Scientist: The target is a UPF0033 domain-containing protein from Sphingomonadaceae, with this sequence: MFVIDARGQPCPWPAVRLARALREAHPMIEIMADDPAAERELTAVAVAAGATIMRLPGELSLLFHVVAPGVVNTSFTPNG

The starting antibody Fv, with heavy (HC) and light (LC) chains each numbered sequentially, is: VH: EVQLVESGGGLVQPGGSLRLSCAASGFTISDRPIHWVRQAPGKGLEWVGLIHTLIGVIIYDPKFQDRATISADNSKNTAYLQMNSLRAEDTAVYYCARLLLNKLRYWGQGTLVTVSS VL: DIQMTQSPSSLSASVGDRVTITCRASRDINNYLNWYQQKPGKAPKVLIYYTDKLAEGVPSRFSGSGSGTDYTLTISSLQPEDFATYYCLQAYDGLYTFGQGTKVEIK

Modelled complex:
Amino acid sequence: MFVIDARGQPCPWPAVRLARALREAHPMIEIMADDPAAERELTAVAVAAGATIMRLPGELSLLFHVVAPGVVNTSFTPNG
Amino acid sequence: EVQLVESGGGLVQPGGSLRLSCAASGFTISDRPIHWVRQAPGKGLEWVGLIHTLIGVIIYDPKFQDRATISADNSKNTAYLQMNSLRAEDTAVYYCARLLLNKLRYWGQGTLVTVSS
Amino acid sequence: DIQMTQSPSSLSASVGDRVTITCRASRDINNYLNWYQQKPGKAPKVLIYYTDKLAEGVPSRFSGSGSGTDYTLTISSLQPEDFATYYCLQAYDGLYTFGQGTKVEIK
């Protein structure tokens, strides 16, 4: 997984780094940030690129996983 | 207290199949990717694959992709590894582990699979 | 796919020795290299992540360095509890590959 540790970086820098990683075709990206506006800006970058972004709970910093468009190794269904 | 507990190991014949379980407590398995790693007796660590249930992604090491199936049951807070067409070289301790910041910080105790006639 | 070549396969050392273990990747992994310690009968424990960052609770005698394809774990003064097997893990770009391991034994 390609990791972007953007803690201590104010906006727009977390979003700039995510946009670059998506242009470089990294299939799965983990990004951490602590700027309060980062969630909105990272979401906008992911949506514009057709990528999926999810915030992961349970951390003091903002933690996100981003999957580039077209990355599917196998079909997944949450199994009951 | 994050815990991972593997189970379902045991003796199996060549050509057989086995499903291993990774029961999580102290966190919800949808919150983090779960990895499977194995280790043959006296040998090194071997990454098998991962499942990220929140995003719906499963990734395998190519050497296992034809024979391994990783899945999860969120209602049981449990991930699974199914191995098919088992051979003697599949004899190993199988671990599950949780990823954070691209490091495998939390590991289970492992479950032993023995493939023997 | 990225192959990892770890060396040496084993070494013998005394308490207080400086120990150096290397990993080489088959291509550039951009510092996405972790180091693990494993003692017999136990699960691995992360020591170093992203080339040179110490995991929580890891003693400062452990350090990592490297870039590109070549990476090094150093133990500056070997302690009795450091006799173990060490693994590198490349964690670049959606696939994960362990090195073969280095067994550090008492001399």

Colleague: However plausible they look, all the structures and binding effects here are computed, not measured.

Scientist: HC Val57, in CDR-H2, rests against target Val67. Tighter or looser binding after V57A?

Colleague: Looser, the prediction says, with no reliable pose. Alanine probably falls short of that hydrophobic neighbor.

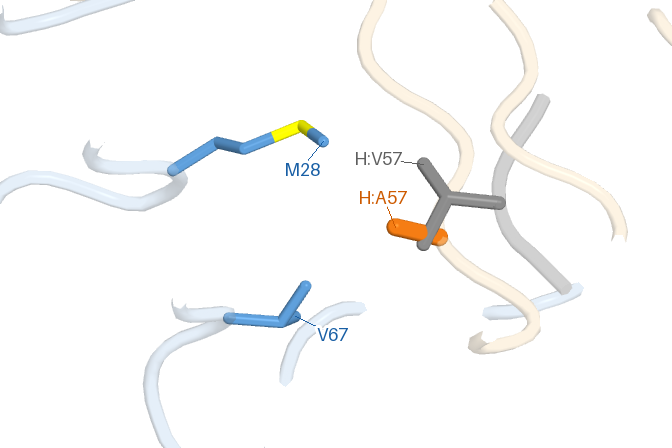
HC V57A near target Met28 and Val67, with the old side chain gray, the new one orange and target residues blue. Each close-up shows one of several predicted models, with close polar atoms joined by dashes; the description keeps to bonds found in a majority of the models.

Scientist: HC Ile55 packs against target Met54, His65 and Val67. Does I55L gain or lose affinity?

Colleague: Neither; predicted affinity is conserved. Leucine, equally large and nonpolar, keeps the same partners. The starting design remains the incumbent.

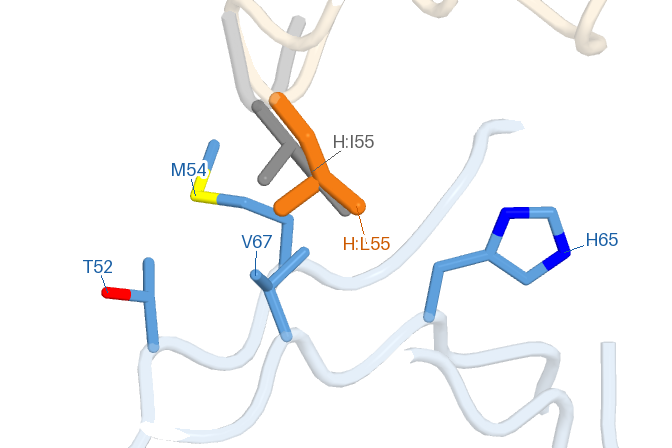
HC I55L beside target Met54, His65 and Val67.

Scientist: HC Leu54 leans on target Met54. Does the L54V variant bind more tightly?

Colleague: No, less tightly in the model, and its placement is uncertain. The shorter valine may not reach the methionine.

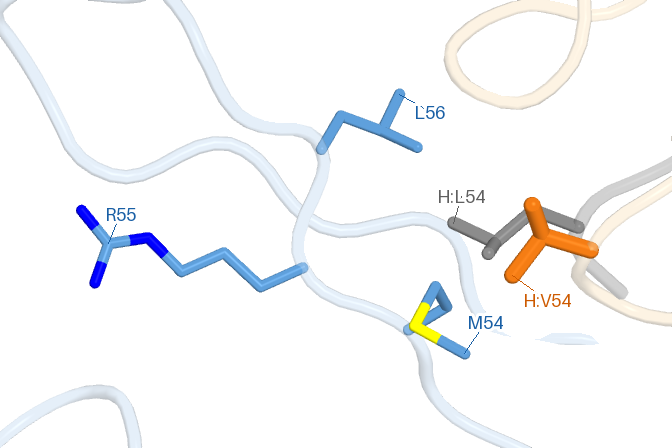
HC L54V with target Met54, Arg55 and Leu56.

Scientist: In CDR-H3, HC Leu101 contacts target Met32. Is L101M a stronger binder?

Colleague: No, it's predicted to bind about as well, so it isn't kept. Methionine still meets Met32, apparently offering equivalent nonpolar surface.

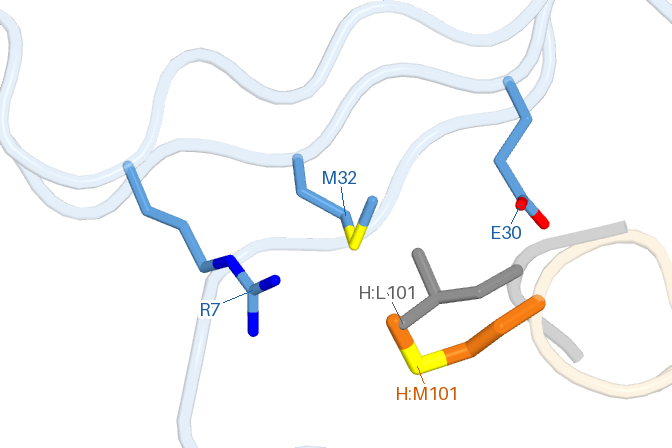
HC L101M with target Arg7, Glu30 and Met32.

Scientist: HC Ile59 grazes target Met28 and Asn73, and LC Gly94 grazes target Met1. Tighter or looser after HC I59N with LC G94L?

Colleague: Predicted looser, without a dependable pose. One mutation makes a hydrophobic site polar and the other adds bulk to CDR-L3; either could be responsible.

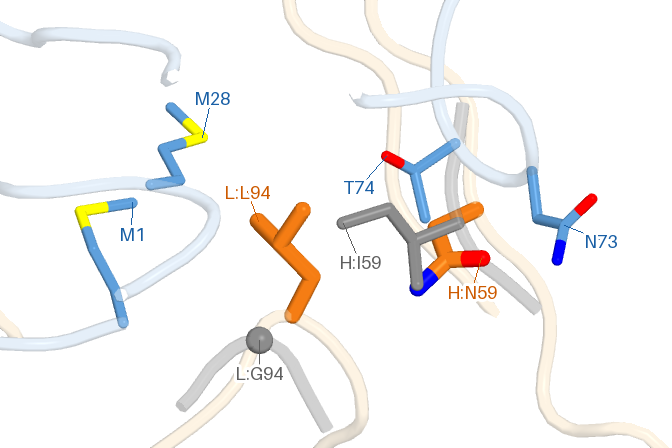
HC I59N and LC G94L with target Met1, Met28, Asn73 and Thr74.

Scientist: HC Asn102 packs against target Met1 and Val3, hydrogen-bonds to Met1's backbone, and bonds to target Glu30 through its own backbone. Does N102V gain or lose affinity?

Colleague: It loses predicted affinity, and no convincing pose emerges. Valine's side chain cannot hydrogen-bond, which likely costs the link to Met1.

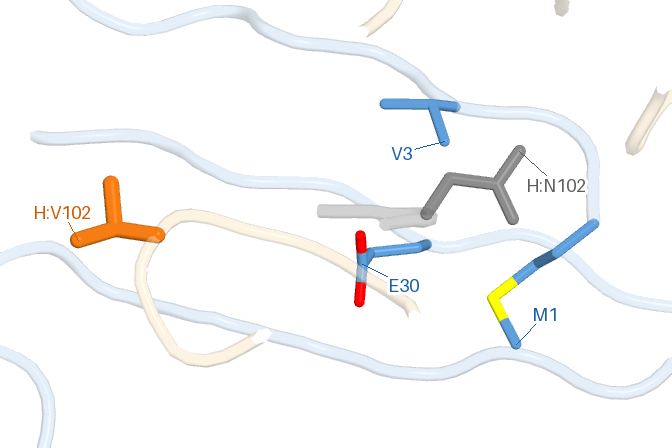
HC N102V, overlaid on the earlier pose, with target Met1, Val3 and Glu30.

Scientist: HC Asp31, in CDR-H1, lies against target Pro57. Does D31L bind more tightly?

Colleague: No, it's expected to bind less tightly, and the pose is unsettled. Leucine might seem suited to proline, so that contact doesn't explain the loss.

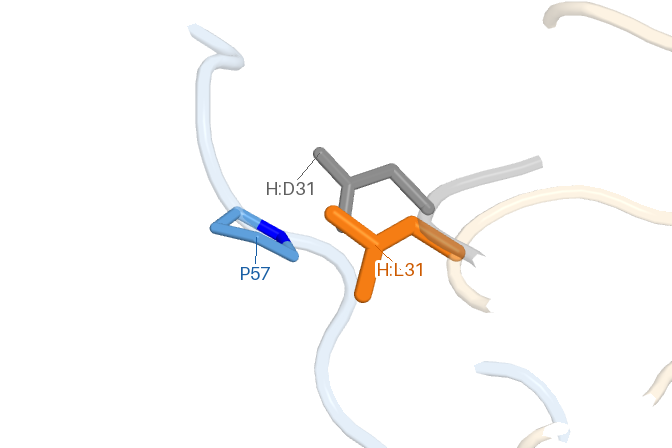
HC D31L beside target Pro57.

Scientist: HC His52 both packs against and hydrogen-bonds to target His65. Is HC H52F with LC G94A, at the glycine near target Met1, a stronger binder?

Colleague: No, a weaker one by prediction, with no trustworthy pose. Phenylalanine keeps a ring but cannot make that bond, though the alanine may contribute too.

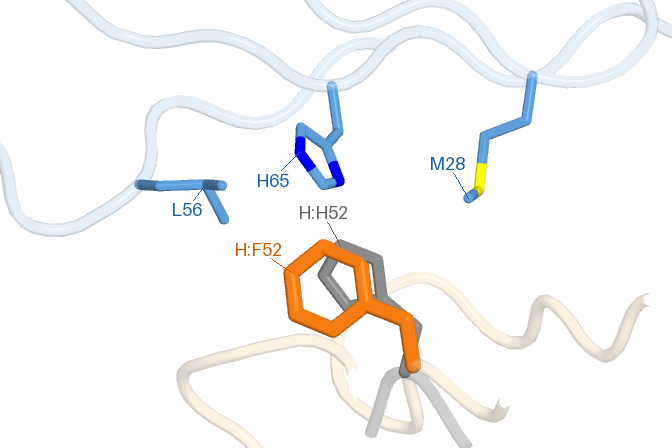
HC H52F with target Met28, Leu56 and His65.

Scientist: HC Arg32 hydrogen-bonds to the backbone of target Pro57. Tighter or looser after HC R32F, paired with LC G94L near target Met1?

Colleague: Looser as modelled, and the binding mode is unclear. Losing arginine's hydrogen bond could explain it, but G94L is in both this and an earlier weaker pair, so neither mutation is isolated.

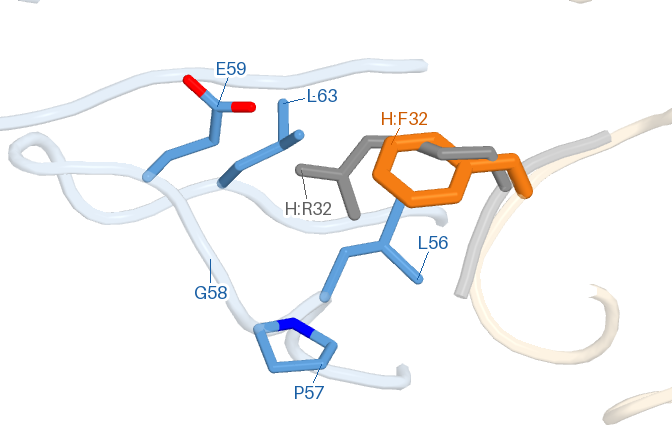
HC R32F, overlaid on the earlier pose, with target Leu56, Pro57 and Glu59.

Scientist: LC Asp93 just brushes target Pro27. Does D93Y gain or lose affinity?

Colleague: Neither; computed affinity holds, and the incumbent stays. Tyrosine also only brushes Pro27, so its ring seems to go unused.

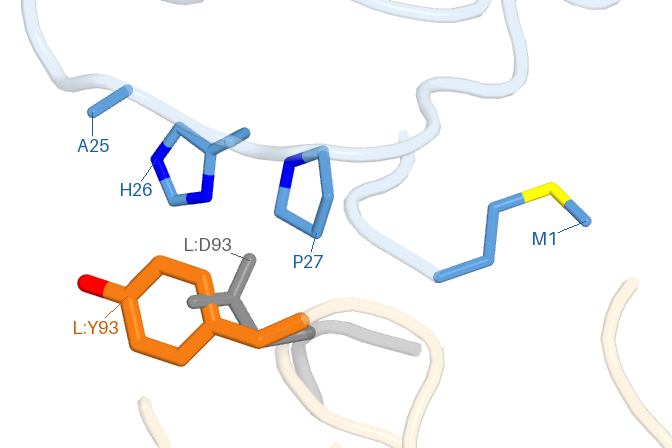
LC D93Y near target His26 and Pro27.

Scientist: HC Ile58 sits against target Phe76. Does I58T bind more tightly?

Colleague: No, predicted binding is less tight, with no firm pose. Threonine is similarly branched, but smaller and polar, probably a poorer partner for the aromatic ring.

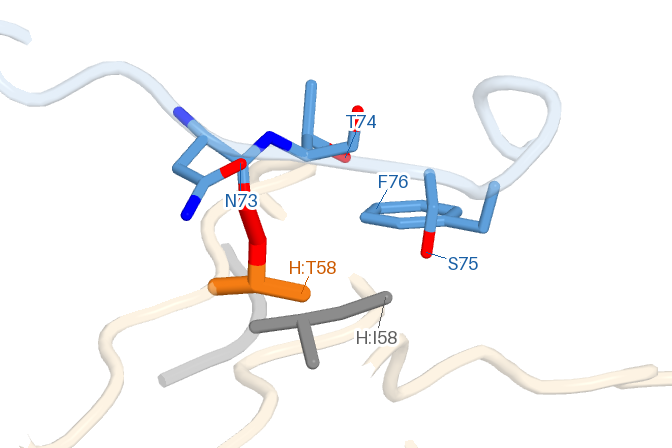
HC I58T with target Thr74, Ser75 and Phe76.

Scientist: Back to HC Ile55, on target Met54, His65 and Val67, and LC Gly94, near target Met1. Is HC I55V with LC G94I a stronger binder?

Colleague: Yes, stronger in the prediction, and it becomes the incumbent. Val55 keeps Met54 and Val67 but gives up His65. Ile94 packs against target Pro27 and Met28, and LC Tyr92 gains a backbone-to-backbone hydrogen bond with Met1. The new hydrophobic packing is a plausible cause, though the mutations share the credit.

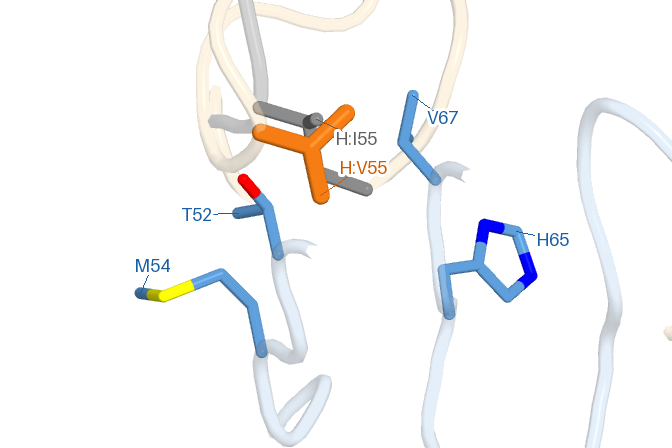
HC I55V with target Met54, His65 and Val67.

Scientist: HC Ile58 now contacts target Thr74 and Phe76. LC Tyr32, in CDR-L1, packs against target Phe2 and Val3 and hydrogen-bonds to Val3's backbone. Tighter or looser after HC I58T with LC Y32F?

Colleague: Far looser, by prediction, and without a credible pose. I58T already hurt alone; what removing the tyrosine hydroxyl adds is unclear.

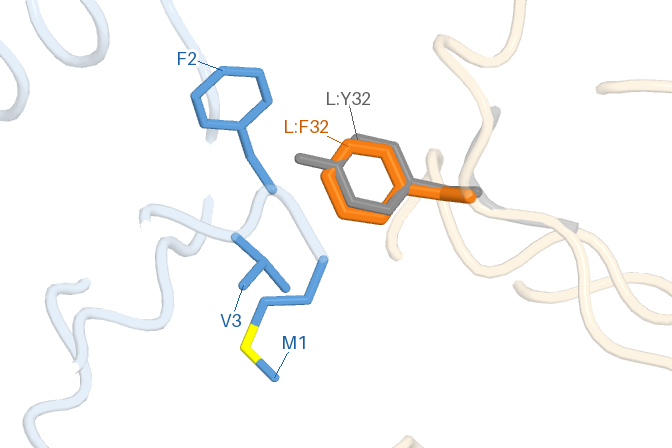
LC Y32F, overlaid on the earlier pose, with target Met1, Phe2 and Val3.

Scientist: Take that same LC Tyr32, on target Phe2 and Val3. Does Y32N alone gain or lose affinity?

Colleague: It gains predicted affinity and is carried forward. Asn32 only skims target Met1, Phe2 and Val3, while LC Tyr92 gains a hydrogen bond to target His26. Perhaps the smaller residue lets the neighboring loop settle better; the ring and its hydrogen bond appear dispensable.

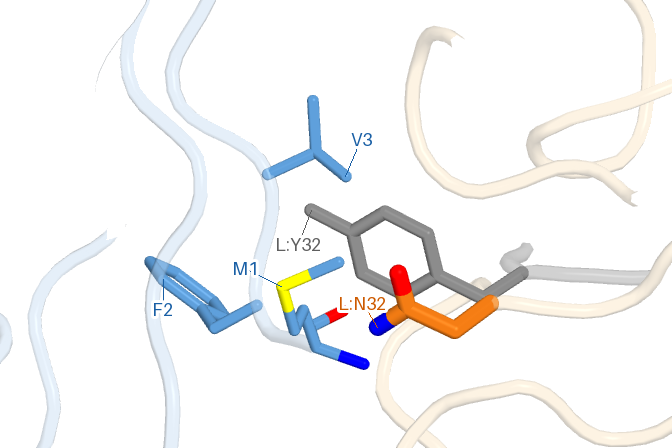
LC Y32N with target Met1, Phe2 and Val3.

Scientist: HC Asn102 still holds target Met1, Val3 and Glu30. Does N102R bind more tightly than the incumbent?

Colleague: No, less tightly, the model suggests. Arginine keeps only the Val3 contact, and LC Tyr92 loses its bond to His26. Together with the valine result, this suggests the site needs both asparagine's compactness and its polarity.

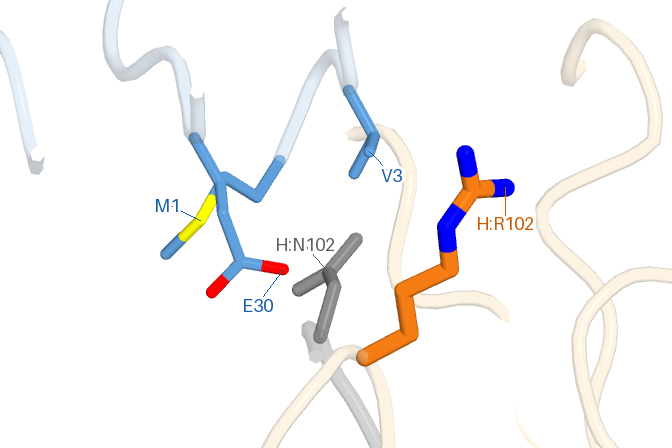
HC N102R with target Met1, Val3 and Glu30.

Scientist: HC Leu101 is still against target Met32. Is L101R a stronger binder?

Colleague: Yes, it's predicted to be stronger, and takes over as incumbent. Arginine's long chain keeps the Met32 contact, as methionine did, but its charge approaches target Arg7, which should repel it. Nearby target Asp5 and Glu30 might compensate, but no salt bridge appears, so the contacts leave the gain unexplained.

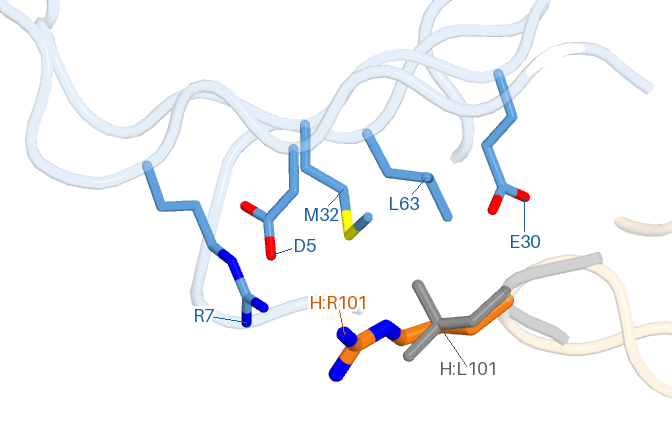
HC L101R with target Asp5, Arg7, Glu30 and Met32.

Scientist: LC Asp93 now lightly touches target Met1. Tighter or looser after D93N?

Colleague: Much looser, as computed. Asn93 grazes Met1 and Pro27, but HC Asn102 loses its backbone bond to target Glu30, and LC Asn30 comes off target Phe2. The effect seems indirect. Tyrosine was tolerated in the starting design, so I can't call the negative charge generally essential.

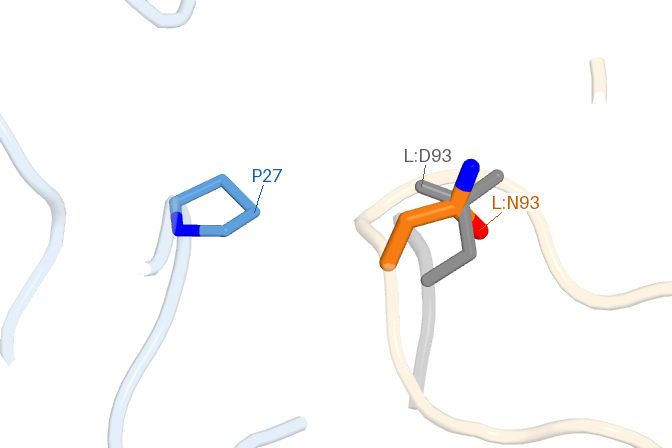
LC D93N beside target Pro27.

Scientist: HC Val55 packs against target Met54 and Val67, while HC Val57 now skims target Val67 and Thr74 through Phe76. Does V55M with V57L gain or lose affinity?

Colleague: It loses affinity in the model. Met55 adds target Thr52 and His65, Leu57 grazes target Met28, Val67 and Asn73, and LC Asn30 meets target His26. But HC His52 stops packing against His65, and the hydrogen bonds from HC Gln65 to Asn73 and LC Tyr92 to Met1 disappear. The combined bulk may shift the interface.

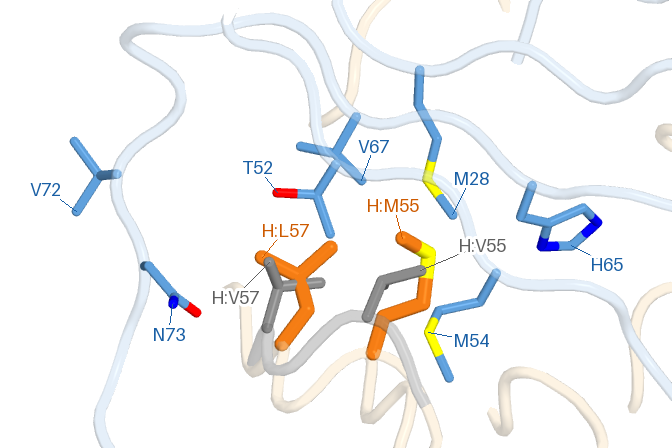
HC V55M and V57L with target Thr52, Met54, His65, Val67 and Asn73.

Scientist: Which design comes out best overall?

Colleague: The one carrying HC I55V and L101R with LC Y32N and G94I. It has a confidently modelled interface and is predicted to bind far better than the start: VH: EVQLVESGGGLVQPGGSLRLSCAASGFTISDRPIHWVRQAPGKGLEWVGLIHTLVGVIIYDPKFQDRATISADNSKNTAYLQMNSLRAEDTAVYYCARLLRNKLRYWGQGTLVTVSS VL: DIQMTQSPSSLSASVGDRVTITCRASRDINNNLNWYQQKPGKAPKVLIYYTDKLAEGVPSRFSGSGSGTDYTLTISSLQPEDFATYYCLQAYDILYTFGQGTKVEIK

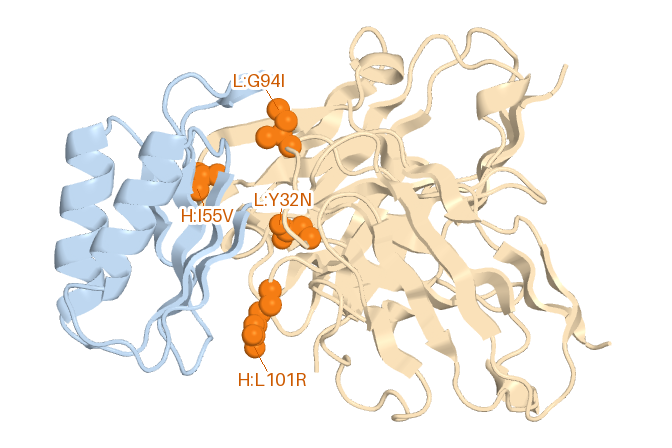
The final complex, target pale blue and binder pale orange, with side chains that differ from the start as orange spheres.

Scientist: So what does this target want from a binder?

Colleague: The predictions favor hydrogen bonds around target Met1's backbone, made in the final design by HC Asn102 and LC Asn32, Ala91 and Tyr92. Beside these, LC Ile94 covers target Pro27 and Met28, and a long side chain at HC 101, preferably arginine, lies on target Met32.

In CDR-H2, they favor moderately sized hydrophobic residues: Leu54 and Val55 on target Met54, Val57 near target Val67, and Ile58 on target Phe76, with backbone bonds to the strand at target Thr74 and Phe76. HC His52 pairs with target His65, and HC Arg32 bonds to target Pro57's backbone and forms a salt bridge with target Glu59, though neither was changed alone.

They argue against shrinking HC 54 or 57, making HC 58 polar, enlarging HC 55 and 57 together, or replacing HC Asn102. Even modest contacts deserve caution, since HC D31L and LC D93N both weaken predicted binding.